Designing a minibinder for a C39 family peptidase

How does a small helical protein grip a surface made largely of loops, where greasy side chains lie among amides, a lysine and exposed backbone? Polar groups give up water when buried and need partners in return, while nonpolar groups need a close fit. This site on a peptidase C39 family protein from Bacilli presents both problems to a 65-residue minibinder. All structures and effects described here come from computation, not from experiment.

Target sequence: GQQVNQEIEKKQYDGHLDLPLELQTDAKWKDTAYGFGNVDKPNTIEINGCVIVSLAMVGSYMDHQEVTPLDVLAWAKNDFFMEGQGTAWSIFSAYAEMKGYNCQEIGDIETVAAFLKEGHPVIISVKPGYFTTTGHIMLMSGVDEKGDFWINDPNDSEEKGHSKRTFTAEEVMNEALNFWAFY

Starting binder: GRTKEELELERKVYRMFQGQLEWKDLAKFVDYVVENYTLEEAKSEETLEKIRKEFEEFKKEVEKQ

Each variant is compared with the reference, the best design so far, which at first is the starting binder. All changes are in the binder.

What do three conservative changes, L7I+E10D+R11K, do? In the first helix, L7 grazes the target, E10 forms a salt bridge with target K127, and R11 hydrogen-bonds to the backbone of target M173 while lying against M173, A176 and L177. The set is predicted to be strongly deleterious, leaving no reliable bound arrangement. The charges are preserved, so reach and shape may matter.

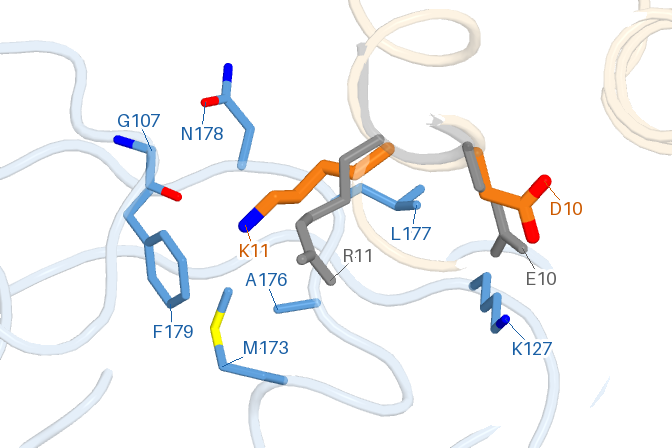
R11K and E10D laid onto the reference pose near target K127, M173 and L177, with old side chains gray, new ones orange and target residues blue. The close-ups each come from a single predicted structure, whose polar contacts are dashed; the text counts only contacts that most of the models share.

How does R11M+R15Y+Q20G fare? Like R11, R15 hydrogen-bonds to target backbone, in its case at L177, and it also bonds to target N178. Loop residue Q20 only brushes target Q85. The prediction is strongly deleterious, with no dependable placement. Losing both arginines' hydrogen bonds is a plausible cause.

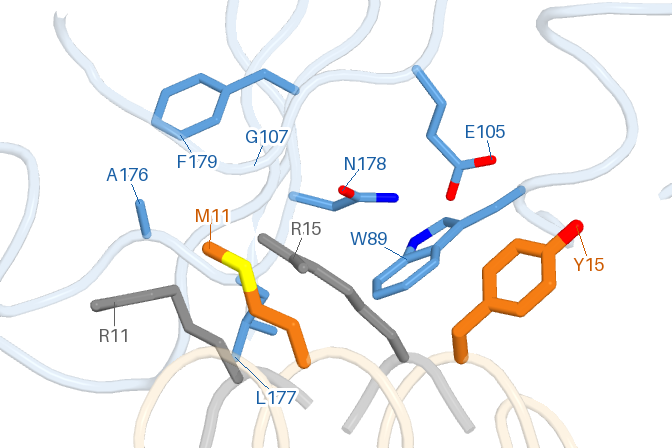
R11M and R15Y near target A176, L177 and N178.

What about R11F+R15Q+Q20H, which replaces the same two backbone-binding arginines and the same peripheral glutamine? This too is predicted to be strongly deleterious, and the complex is uncertain. Glutamine can donate hydrogen bonds but is shorter than arginine, and phenylalanine's ring donates none.

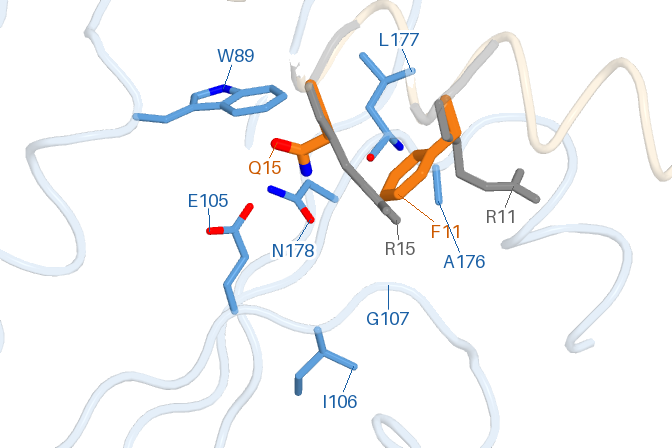
R11F and R15Q laid onto the reference pose beside target A176, L177 and N178.

Can methionine stand in for a ring in Y14M? Y14, in the first helix, rests on target L177. The change is predicted to be deleterious. M14 still meets L177, but binder W23 loses its hydrogen bond to the backbone of target Q85 and picks up contacts with target K127 and P128. The ring may help seat the neighboring parts of the binder.

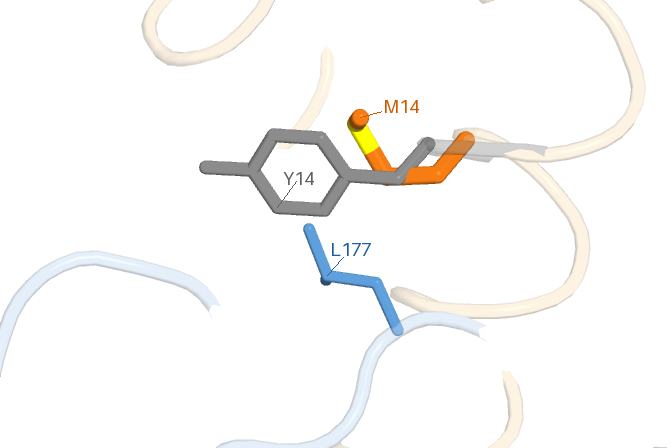
Y14M beside target L177.

What follows from L7Q+Y14R+L21N? Y14 covers target L177, whereas L7 and loop residue L21 only skim the target, the latter at Q85. The variant is predicted to be strongly deleterious and has no credible bound position. A charge against L177 could be costly, though the three changes cannot be separated.

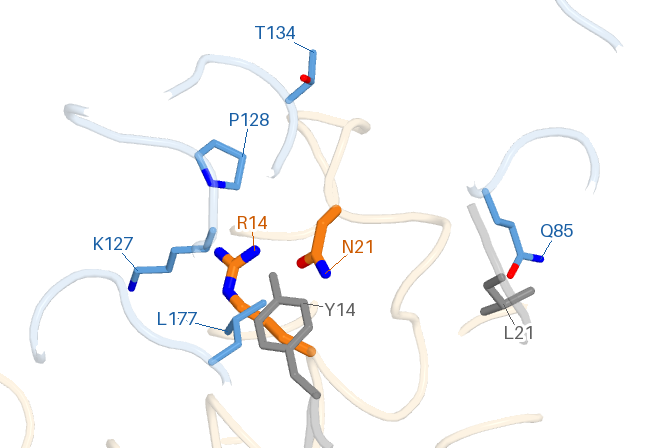
Y14R and L21N with target Q85, K127 and L177.

And L21A alone, which trims the leucine that skims target Q85? It is predicted to be neutral, so the reference stands. A21 is just as marginal a contact, suggesting that the leucine adds little. The hydrogen bond from binder R15 to target N178 disappears without evident cost.

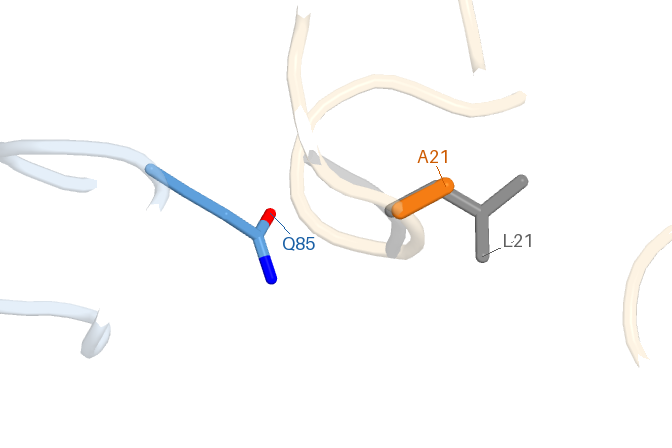
L21A next to target Q85.

What happens when the loop takes Q18Y+L21A+E22P? Q18 lies against target W89, L21 is at the edge of target Q85, and E22 rests on target G84. The combination is predicted to be beneficial and becomes the reference. Y18 spans target M82 and W89 and hydrogen-bonds to the backbone of target T87. The backbone of A21 bonds to Q85, while P22 makes little contact. Since L21A alone is neutral, the larger ring or a proline-stiffened loop may be responsible.

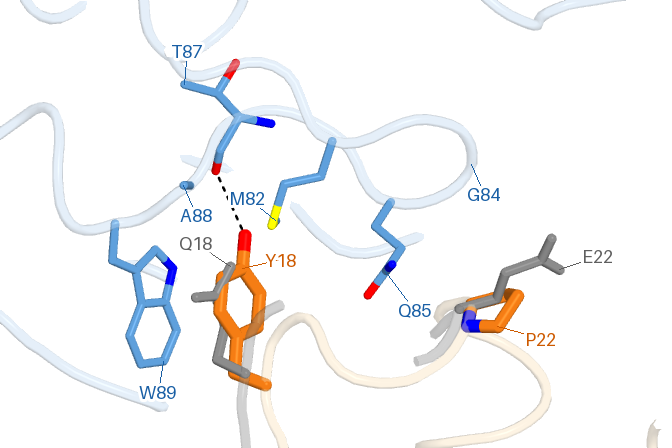
Q18Y and E22P among target M82, G84, Q85, T87 and W89.

How does this reference respond to R11F+R15I+A21S? R11 and R15 bond to the target backbone at M173 and L177, and A21 bonds to target Q85 through its own backbone. The result is predicted to be strongly deleterious, with no trustworthy complex. Neither nonpolar replacement can supply an arginine's hydrogen bonds.

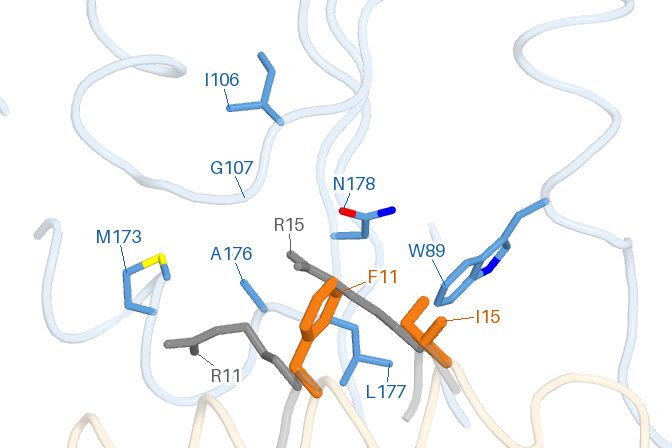
R11F and R15I facing target W89, M173, L177 and N178.

What does A21S do by itself to the residue whose backbone meets target Q85? It is predicted to be neutral and is not kept. Serine makes the same backbone bond, which points to the arginine changes as the trouble in the previous variant.

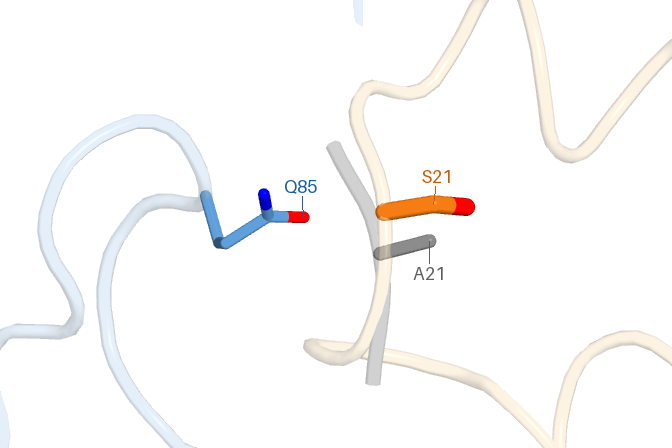
A21S beside target Q85.

Is a greasier helix, L7I+E10A+R15L, an advantage? L7 now lies on target N174, E10 pairs with target K127, and R15 touches target W89 and N178 besides bonding to the L177 backbone. The changes are predicted to be strongly deleterious, and the binder finds no convincing placement. R11 is intact, so it apparently cannot hold the interface unaided.

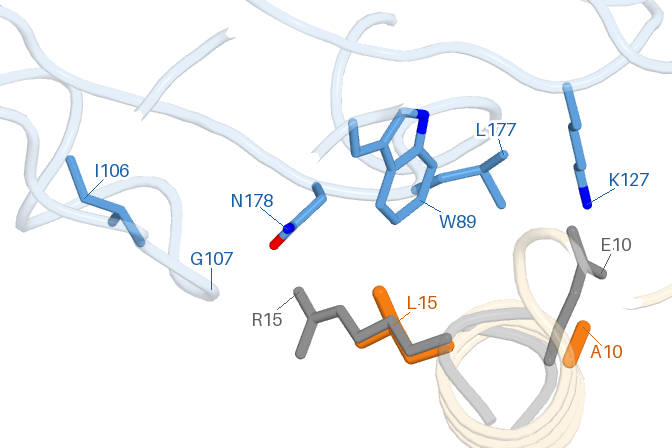
R15L and E10A with target W89, K127, L177 and N178.

Where does E10D+R15P+Q20F lead? It alters the partner of target K127, the arginine at target L177, and Q20, whose backbone now bonds to target Q85. It is predicted to be strongly deleterious, again without a reliable complex. Proline removes the arginine's contacts and may also distort the helix.

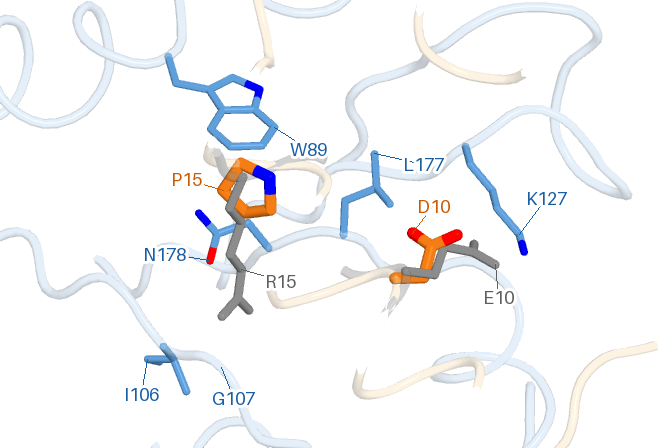
R15P and E10D laid onto the reference pose near target W89, K127 and L177.

What is the effect of Y14M+Y18V+A21I? Y14 contacts target K127 and L177, Y18 contacts target M82, T87 and W89, and A21 bonds to target Q85. The prediction is strongly deleterious. M14 retains only L177, V18 retains only W89, and I21 loses the backbone bond. The smaller replacements for the two rings probably cover too little surface.

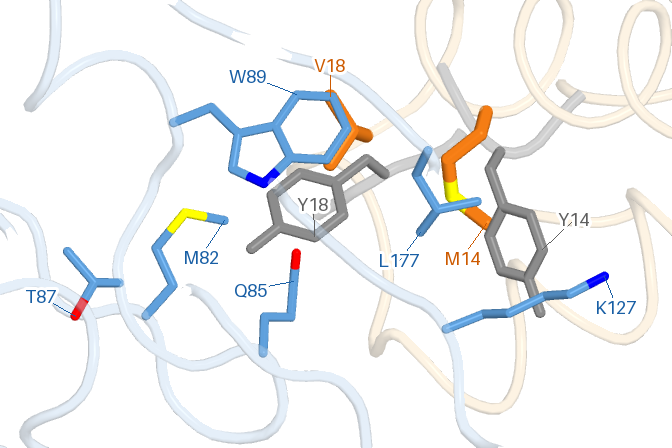
Y18V and Y14M with target M82, W89, K127 and L177.

What comes of R11K+R15L+G19K? Both arginines bond to target backbone, and the backbone of loop residue G19 bonds to target Q85. This variant is predicted to be strongly deleterious, its position on the target unresolved. Lysine lacks arginine's broad hydrogen-bonding head, and replacing glycine may strain the loop.

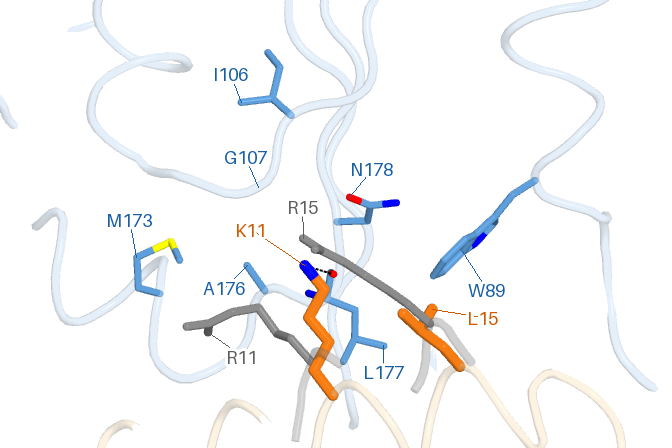
R11K and R15L near target M173, L177 and N178.

Does L7H matter, given that the leucine rests on target N174? The change is predicted to be neutral and is left behind. Histidine adds hydrogen bonds to both the side chain and the backbone of N174, but these may only repay the cost of shedding water.

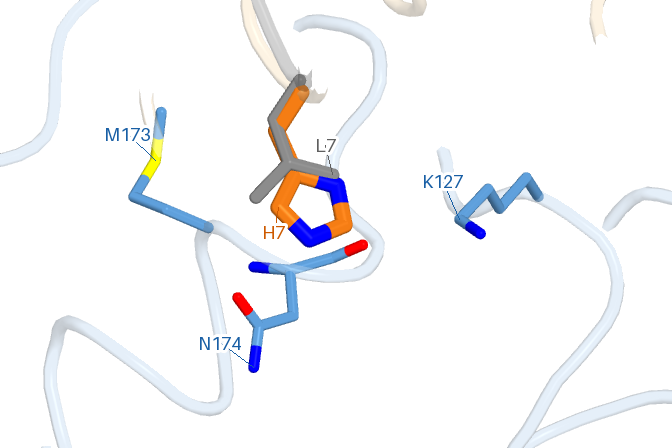
L7H near target K127, M173 and N174.

How about E10D+R11F+Y18K? The old residues supply the salt bridge to target K127, the bond to the target M173 backbone, and the ring on target M82 and W89. Replacing them is predicted to be strongly deleterious, and no clear complex emerges. Three contact regions change together, so none can be singled out.

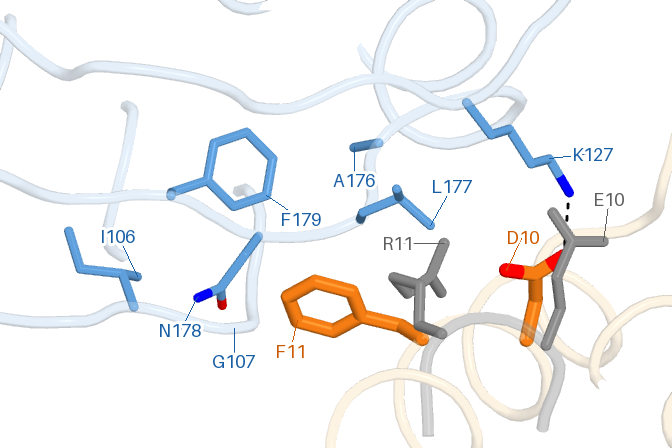
R11F and E10D beside target K127, A176 and L177.

What if E10Q removes the charge that pairs with target K127? This is predicted to be beneficial, and it becomes the reference. Q10 still lies along K127 and gains a hydrogen bond to the backbone of target N174. Binder W23 reaches target T134, and binder R2 no longer sits close to the like-charged K127. The salt bridge appears dispensable, perhaps because exposed ion pairs contribute little.

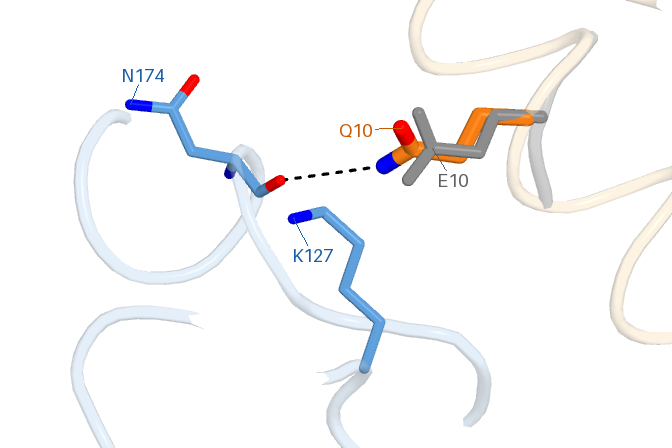
E10Q with target K127 and N174.

What does Q10L+A21V+T47I do? Q10 touches target K127 and N174, A21 bonds to target Q85, and T47, in the fourth helix, has no lasting target contact. The set is predicted to be beneficial and is adopted. L10 lies on K127 without the N174 bond, V21 only grazes Q85, and I47 likewise makes no lasting contact. Binder R11 adds a bond to the target A176 backbone, Y14 reaches target P128, and Y18 trades its earlier hydrogen bonds for one to the target W89 backbone. Leucine may suit the hydrocarbon stem of the lysine, but no change is isolated here.

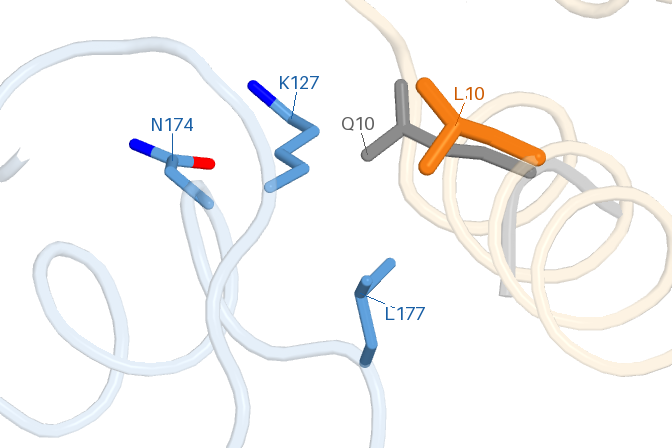
Q10L with target K127, N174 and L177.

That variant is the best overall. It carries E10L+Q18Y+L21V+E22P+T47I, has a confidently modelled interface, and is predicted to be a large improvement on the start.

Final binder: GRTKEELELLRKVYRMFYGQVPWKDLAKFVDYVVENYTLEEAKSEEILEKIRKEFEEFKKEVEKQ

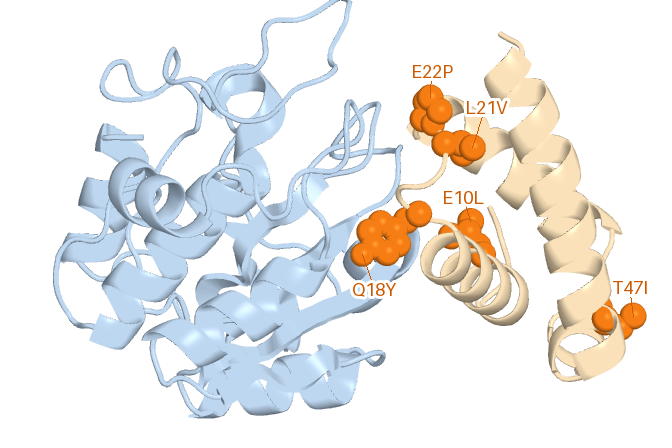
The whole final complex, with the target pale blue, the binder pale orange and side chains that differ from the start as orange spheres.

So what does this target want? The predictions favor arginines at binder positions 11 and 15, donating hydrogen bonds to the target backbone at M173, A176 and L177. Every variant replacing either one fares badly, although neither is ever changed alone. They also favor aromatic rings: Y14 over target K127, P128 and L177, and Y18 over target M82 and W89. Binder W23, never varied, covers target P128, T134, G135 and L177.

At position 10, the predictions favor an uncharged side chain long enough to lie along target K127, such as glutamine or leucine. Positions 7 and 21 are more forgiving, accepting leucine or histidine at the first and alanine, serine or valine at the second. They weigh against replacing the arginines, giving up the rings, or assuming that an extra hydrogen bond or a salt bridge must improve a design.